# Reading a minibinder interface, mutation by mutation

The target is multidrug-efflux transporter 1 regulator from Collinsella, possibly one domain of it: MTDSPTEHTEGLLRIGEVARLFNLSVGTLRHYEQMGLLDPAHIDPASGYRYYGSRQLSTLNTISHLRVLNLPLAQIREFVTTRDVDLMQRQLAQQQELIERKRRELERVSRKIDNRLALLHDALNTELDTICTIDAPELRCAVLRERVNPTDAYALEWQIRQLQKGQHETFVFLGNLGVGISAERLAAGDFDGYDEVFLLLDDTDEYLGDVETRPAARCLTISFRGTHGQAAPRYEQLLSYMREHGLTPAGPSREIALIDDIISDDPATYVTQITVPVTVLD

The starting design is a 65-residue, three-helix minibinder: GADSIDDLTSAEFKKFSRDLKRLLIEKEGVDPDDVDDLVQDLIDDFRDDPDLWREEAELLDDLYN

Predicted structure:
Amino acid sequence: MTDSPTEHTEGLLRIGEVARLFNLSVGTLRHYEQMGLLDPAHIDPASGYRYYGSRQLSTLNTISHLRVLNLPLAQIREFVTTRDVDLMQRQLAQQQELIERKRRELERVSRKIDNRLALLHDALNTELDTICTIDAPELRCAVLRERVNPTDAYALEWQIRQLQKGQHETFVFLGNLGVGISAERLAAGDFDGYDEVFLLLDDTDEYLGDVETRPAARCLTISFRGTHGQAAPRYEQLLSYMREHGLTPAGPSREIALIDDIISDDPATYVTQITVPVTVLD
Amino acid sequence: GADSIDDLTSAEFKKFSRDLKRLLIEKEGVDPDDVDDLVQDLIDDFRDDPDLWREEAELLDDLYN
């Protein structure tokens, strides 16, 4: 039997036609009906077919635009039923604030990735076992001053967790952790263990705790194949170089695993870097 | 391929029902405790309107395959 429109369905679209027009699931349209967000213009009692007119299509267009802005369906329903411009302004302002917070979080993560990529590029391109002189900028860091044994990886991990305690969940895990030996012990040739664990902070970090500033300094740096457990001979090389060139440590060392077991399963790829601020010995 | 939802194998029907349920929960935020009633209503509508079912199946297939 041919379908002729009744007086109630003339000029209306069936749910399948509306779904196709808006590229929406029929299930989506039925959910909108169930929650009172979009009622059909007519439901044929014999067939159960839903029909939509120009008012429903206009409302659906409004719903679609607001969904692109990630407004919750309950908020969209509140606006569509009230048509209150002040309400819409408040809803959009709240959504804007949420988006801005997420944007700032993503920017912080992006900067941490950039820093990690730079460290990896340095590790891959730096000539190993060669002492270089660099001018290091002023540094901000969080520091835990506790003696650590370099052969006890679980103790180091525990100290890292203490620095991270109470921080935002995405804050810390993108690198910039290291260990240090004090200038006094370096000058005495004592490399048995470390005096501190530190986290380098950039200007976007909102660390919850005490932050130290270390001044810009001339530094000696050496990168080598291995982990913290293989660092002592490199400290001896650095000290020997300092004595030969009339230099003395001016602050704690910074020893950072640029490539370690977090990144690679192959210990033959590991790279660690030591940086020691120096000054002229009189 | 199938001309109606009643032509699906048991495996095909389970996939369609799962994908529809997935869309409603994940994209539309339907409460998982309430979604089964809506899916059943939709399945009943699709049995009565094979063209409607085919369009929904195409959309779900595009979305999840």

The site on the target is mostly helical and includes Arg20, Val26, Arg30, His31 and Arg67. Loops supply Arg14 and Asn23 to Ser25, and a strand supplies Tyr49.

All structures and outcomes here are predicted rather than measured, and real binding may differ. Mutations are always in the binder, and each variant is built on and compared with the reference, the best design so far.

## Binder helices 2 and 3

Leu52 rests against target Ile15 and Val26, and Leu59 against target Leu24 and Ser25. Would the p.Leu52Phe, p.Leu59Pro variant be predicted to bind less well than the starting design?

Result: Yes, far less well, with no dependable placement on the target. Proline probably disrupts helix 3, and phenylalanine may crowd position 52.

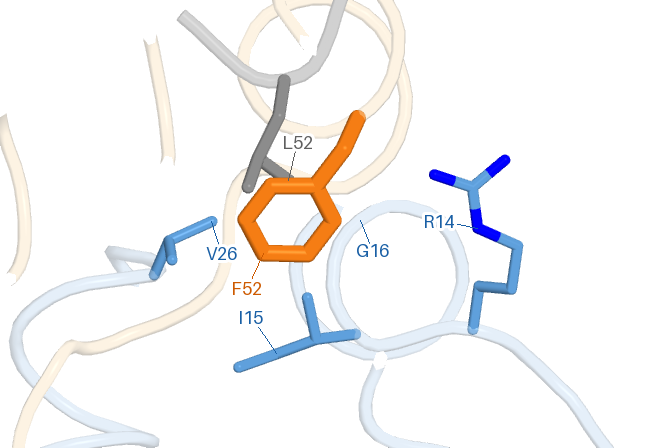
p.Leu52Phe laid onto the reference pose near target Ile15 and Val26, with the old side chain gray, the new one orange and target residues blue. Only one of the repeated predictions is pictured each time, with dashes for its possible hydrogen bonds; the text follows the consensus of the predictions, so the two can differ.

Leu38 touches target His31, and Leu42 covers target Val26, Gly27 and Arg30. Asp45 and Asp49 form salt bridges with target Arg30 and Arg14, respectively. Do p.Leu38Tyr, p.Leu42Asn, p.Asp45Glu and p.Asp49Trp strengthen predicted binding?

Result: No, it gets much weaker, and the binder's position becomes uncertain. Losing both a nonpolar contact at 42 and a charge at 49 could explain this.

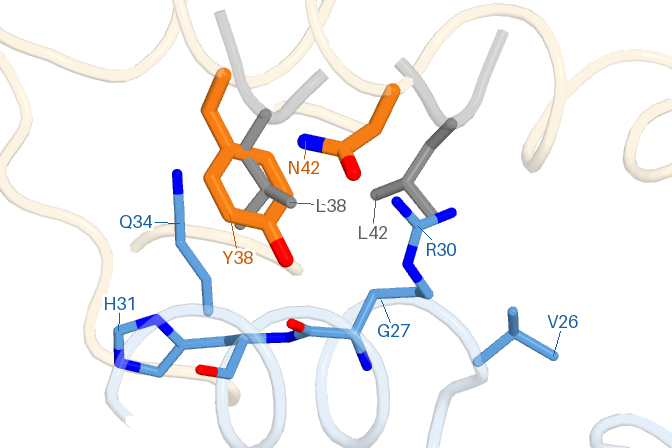
p.Leu42Asn and p.Leu38Tyr laid onto the reference pose beside target Val26, Gly27, Arg30 and His31.

Binder Leu20 only grazes target Ser25, while Asp45 pairs with target Arg30. If we swap in p.Leu20Ala and p.Asp45Ser, does the modelled binder hold on any differently?

Result: Yes, it loses much of its hold. Ser45 hydrogen-bonds to target Arg30, but Ala20 has no lasting contact. Elsewhere, Glu56 loses its hydrogen bond to target Ser25, and Leu59 leaves target Leu24. Binder Leu20 may have been bracing the helices.

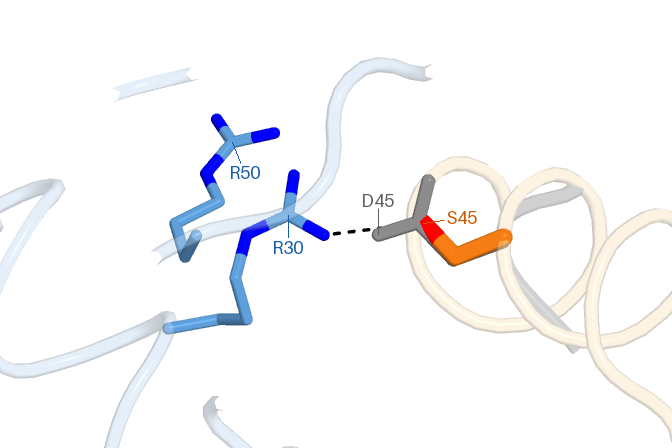
p.Asp45Ser with target Arg30 and Arg50.

Take Asp45 again, bridged to target Arg30, along with Leu59 on target Leu24 and Ser25. Do p.Asp45Thr and p.Leu59Phe leave predicted binding unchanged?

Result: No, it goes up, and this variant becomes the reference. Thr45 hydrogen-bonds to target Arg30, so a charge at 45 appears dispensable. Phe59 keeps leucine's partners and adds target Asn23. Its broad ring may cover this loop better, though the mutations share the credit.

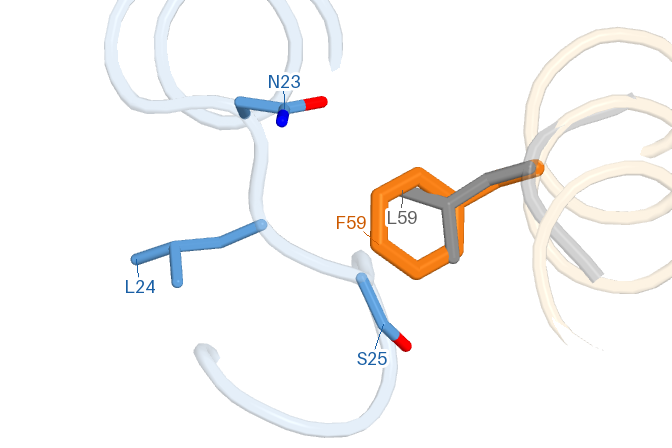
p.Leu59Phe with target Asn23, Leu24 and Ser25.

## Across the three binder helices

Lys27 makes a backbone hydrogen bond with target Arg67, and Leu38 lies against target Arg30 and His31. Asp48 skims target Tyr49, and Glu55 packs and pairs with target Arg20. What do p.Lys27Asp, p.Leu38Thr, p.Asp48Ile and p.Glu55Asp do to the complex's computed strength?

Result: They weaken it greatly. Asp27 keeps the backbone bond, Asp55 keeps the salt bridge, and Ile48 just brushes the target. Thr38 hydrogen-bonds to target Gln34, but the packing at 38 and 55 disappears, which may be the cost.

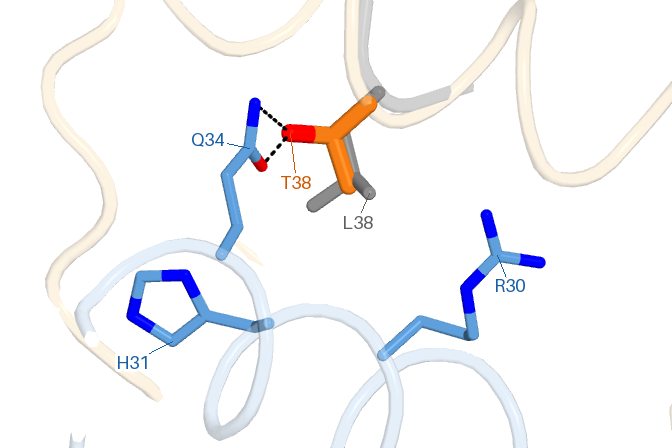
p.Leu38Thr with target Arg30, His31 and Gln34.

Lys27, Leu38 and Glu55 have those same partners, and Leu52 sits on target Ile15 and Val26. Would the p.Lys27Glu, p.Leu38Phe, p.Leu52Ala, p.Glu55Ala variant improve our predicted hit?

Result: Yes, an improvement, and it is the new reference. Glu27 keeps the backbone bond, and Phe38 spans target Arg30, His31 and Gln34. Ala52 makes only light contact, while Ala55 fits against target Gly16 and Arg20. Asp51 gains a salt bridge to target Arg20, and Asp48 a backbone hydrogen bond with target Tyr49. Smaller side chains may let helix 3 settle closer, but no mutation is tested alone.

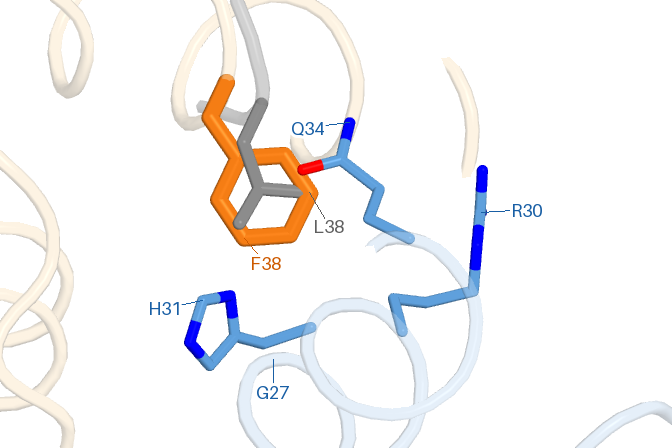
p.Leu38Phe with target Gly27, Arg30, His31 and Gln34.

Glu27 bonds through the backbone with target Arg67, and Phe46 touches target Val26. Ala55 meets target Gly16 and Arg20, and Phe59 covers the target's Asn23 to Ser25 loop. Would the p.Glu27Lys, p.Phe46Ile, p.Ala55Glu, p.Phe59Gln variant be expected to bind less well?

Result: Yes, far less well, with no reliable binding arrangement. Lys27 and Glu55 were tolerated in earlier references, so suspicion falls on the lost rings, although glutamate might no longer fit at 55.

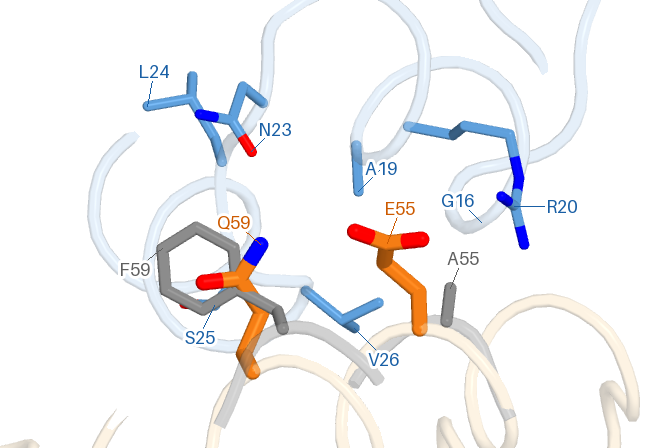
p.Ala55Glu and p.Phe59Gln with target Gly16, Arg20 and Asn23 to Val26.

Binder Leu24 touches target Gly27, and Glu28 hydrogen-bonds to target Thr28 and pairs with target Arg67. Asp49 and Glu58 pair with target Arg14 and Arg20, respectively. Do p.Leu24Ile, p.Glu28Trp, p.Asp49Ala and p.Glu58Asp strengthen modelled binding?

Result: No, it falls sharply, and the model cannot settle on a placement. Neither tryptophan nor alanine can form a salt bridge, a likely problem on this arginine-rich surface.

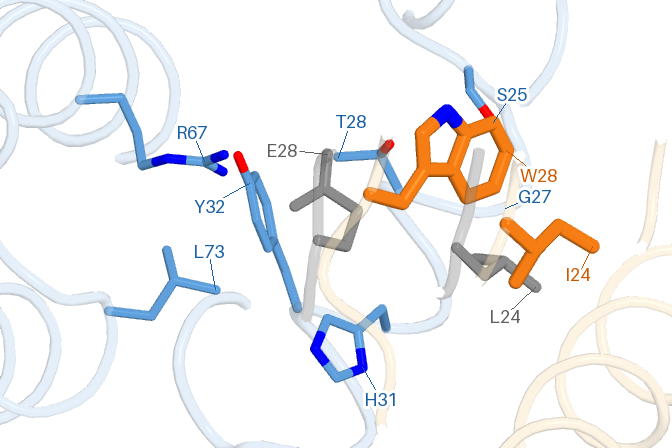
p.Glu28Trp and p.Leu24Ile laid onto the reference pose near target Gly27, Thr28 and Arg67.

## The binder's loops and their neighbours

Val30 touches target His31, and Asp41 pairs with target Arg30. Asp48 and Asp49 both contact target Tyr49, with Asp49 also bridging to target Arg14. With p.Val30Ile, p.Asp41His, p.Asp48Glu and p.Asp49His, is the binder predicted to hold on any differently?

Result: Yes, it largely loses hold, and its position is uncertain. The mutations at 30 and 48 are conservative, so the likelier cause is trading arginine-bound acids for mostly neutral histidines.

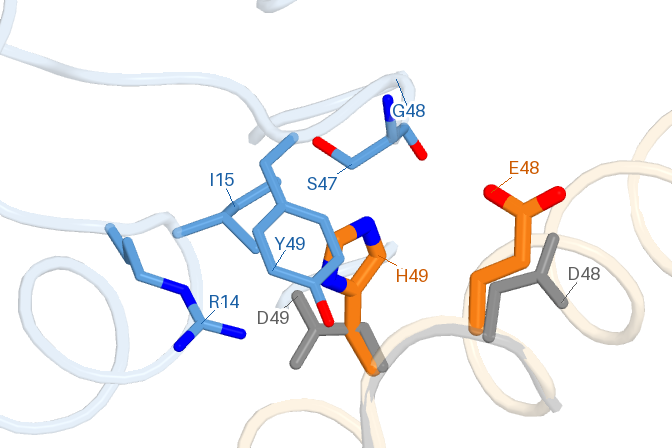
p.Asp49His and p.Asp48Glu laid onto the reference pose near target Arg14, Ser47 and Tyr49.

Leu42 lies on target Gly27 and Arg30, while Asp49 and Asp51 pair with target Arg14 and Arg20, respectively. Glu56 hydrogen-bonds to target Ser25 and the backbone of target Val26 and Gly27. Do p.Leu42Phe, p.Asp49Ser, p.Asp51Ser and p.Glu56Gln leave computed binding unchanged?

Result: No, it drops steeply, with no trustworthy pose. A carboxylate suits the exposed backbone NH groups where a helix begins, as at target Val26. Glutamine probably serves less well there, and the serines give up salt bridges too.

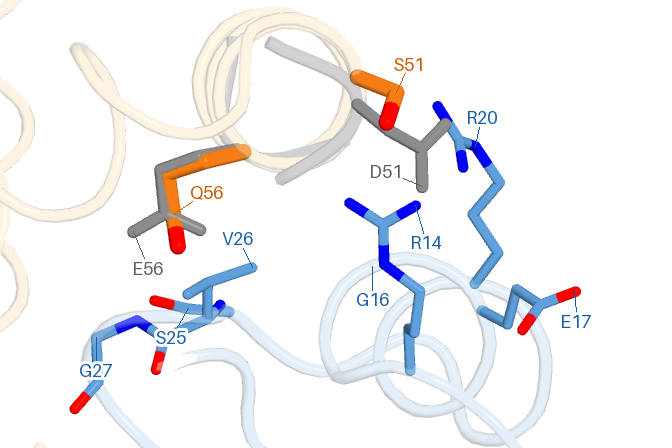
p.Glu56Gln and p.Asp51Ser laid onto the reference pose near target Arg20, Ser25, Val26 and Gly27.

Phe38 covers target Arg30, His31 and Gln34. Asp49 and Asp51 hold their arginines, while Arg54 sits close to the like-charged target Arg20. What do p.Phe38Ser, p.Asp49Tyr, p.Asp51Leu and p.Arg54Tyr do to the predicted strength of the complex?

Result: They weaken it severely, leaving the docking unresolved. Any relief from repulsion at 54 seems outweighed by losing the ring and the acids.

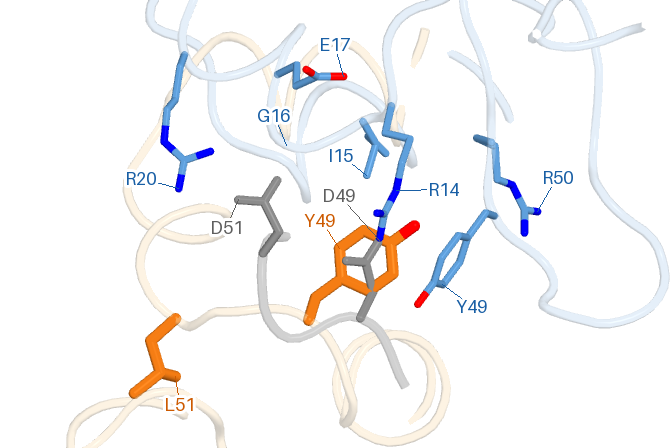
p.Asp49Tyr and p.Asp51Leu laid onto the reference pose near target Arg14, Arg20 and Tyr49.

Val30, Leu42 and Phe46 line the target helix running from Val26 to His31, and Glu56 caps its start. Would the p.Val30Leu, p.Leu42Tyr, p.Phe46Leu, p.Glu56Leu variant improve our modelled hit?

Result: No, a major setback, without a credible pose. Leucine's side chain cannot accept the hydrogen bonds Glu56 did, and tyrosine may be too bulky at 42.

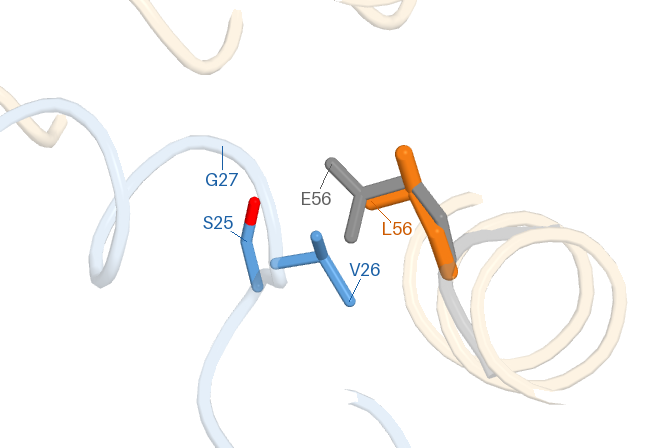
p.Glu56Leu laid onto the reference pose beside target Ser25, Val26 and Gly27.

## Around the edges of the interface

Glu28 engages target Thr28 and Arg67, while Ala52 lightly touches target Ile15, Gly16 and Val26. Would the p.Glu28His, p.Ala52Met variant be predicted to bind less well?

Result: Yes, much less well, and its placement is unreliable. Histidine probably forfeits the salt bridge. Methionine may crowd 52, although earlier references accommodated leucine there.

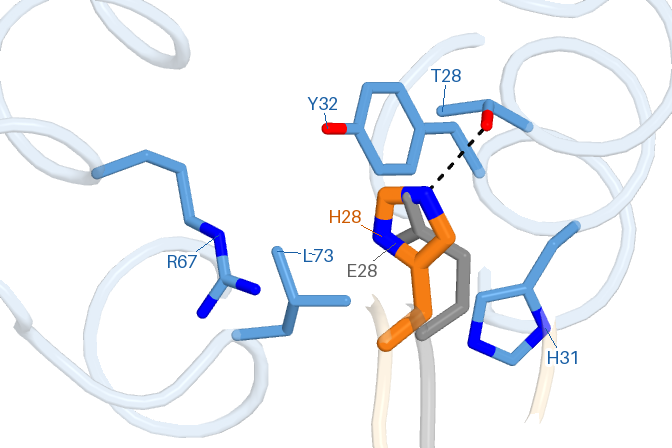
p.Glu28His with target Thr28, His31, Tyr32 and Arg67.

Asp48 has a backbone hydrogen bond with target Tyr49, and Leu63 has no persistent target contact. Do p.Asp48Lys and p.Leu63Phe strengthen predicted binding?

Result: No, it stays about the same, and the reference stands. Lys48 keeps the bond, Phe63 stays clear, and binder Leu23 loses contact with target Ser25. A bond made through the backbone can plausibly survive a charge reversal.

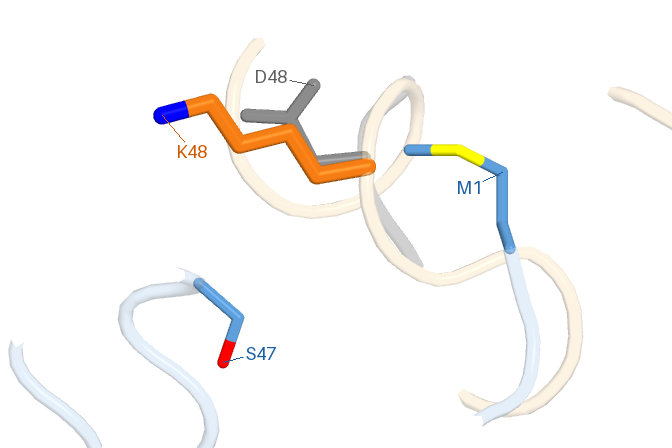
p.Asp48Lys with target Met1 and Ser47.

Ala55 touches target Gly16 and Arg20, whereas Ser10, Trp53 and Asp62 make no regular target contact. With p.Ser10Pro, p.Trp53Phe, p.Ala55Val and p.Asp62Lys, does the modelled binder hold on any differently?

Result: Not really, so the reference is kept. Val55 adds target Ala19 to its contacts without evident benefit, and the other new residues remain off the interface.

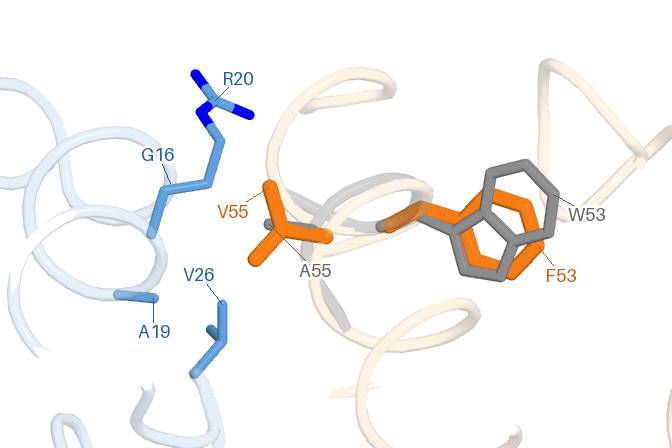
p.Ala55Val and p.Trp53Phe with target Gly16, Ala19, Arg20 and Val26.

## What the target wants

The best design overall carries p.Lys27Glu, p.Leu38Phe, p.Asp45Thr, p.Leu52Ala, p.Glu55Ala and p.Leu59Phe. It is predicted to bind better than the start, with a confidently modelled interface: GADSIDDLTSAEFKKFSRDLKRLLIEEEGVDPDDVDDFVQDLIDTFRDDPDAWRAEAEFLDDLYN

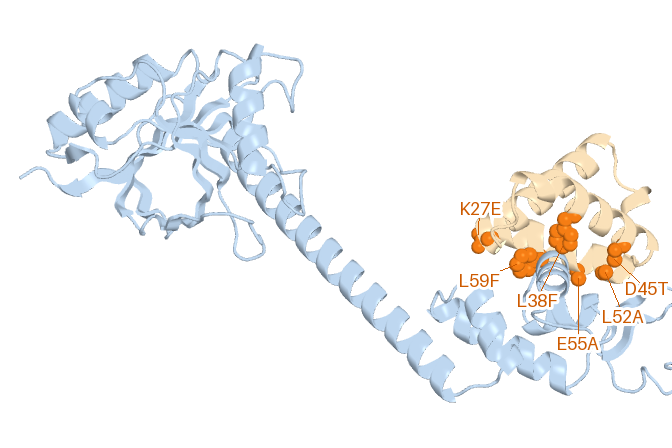
The whole final complex, with the target pale blue, the binder pale orange and side chains that differ from the start as orange spheres.

The predictions favor acids facing the target's arginines: binder Glu28 for Arg67, Asp41 for Arg30, Asp49 for Arg14, and Asp51 and Glu58 for Arg20. They also favor Glu56 capping the target helix beside Ser25, while a neutral hydrogen-bonding threonine suffices at 45.

For packing, they favor phenylalanine at binder positions 38, 46 and 59, leucine at 42, and small nonpolar side chains at 52 and 55. Position 48 tolerates lysine, and contacts at 27 run through the backbone.

They argue against proline within helix 3, small polar residues at 38, added bulk at 42, and removing the acids at 28, 49, 51 or 56. Because every variant combines mutations, each of these single-position preferences remains an inference.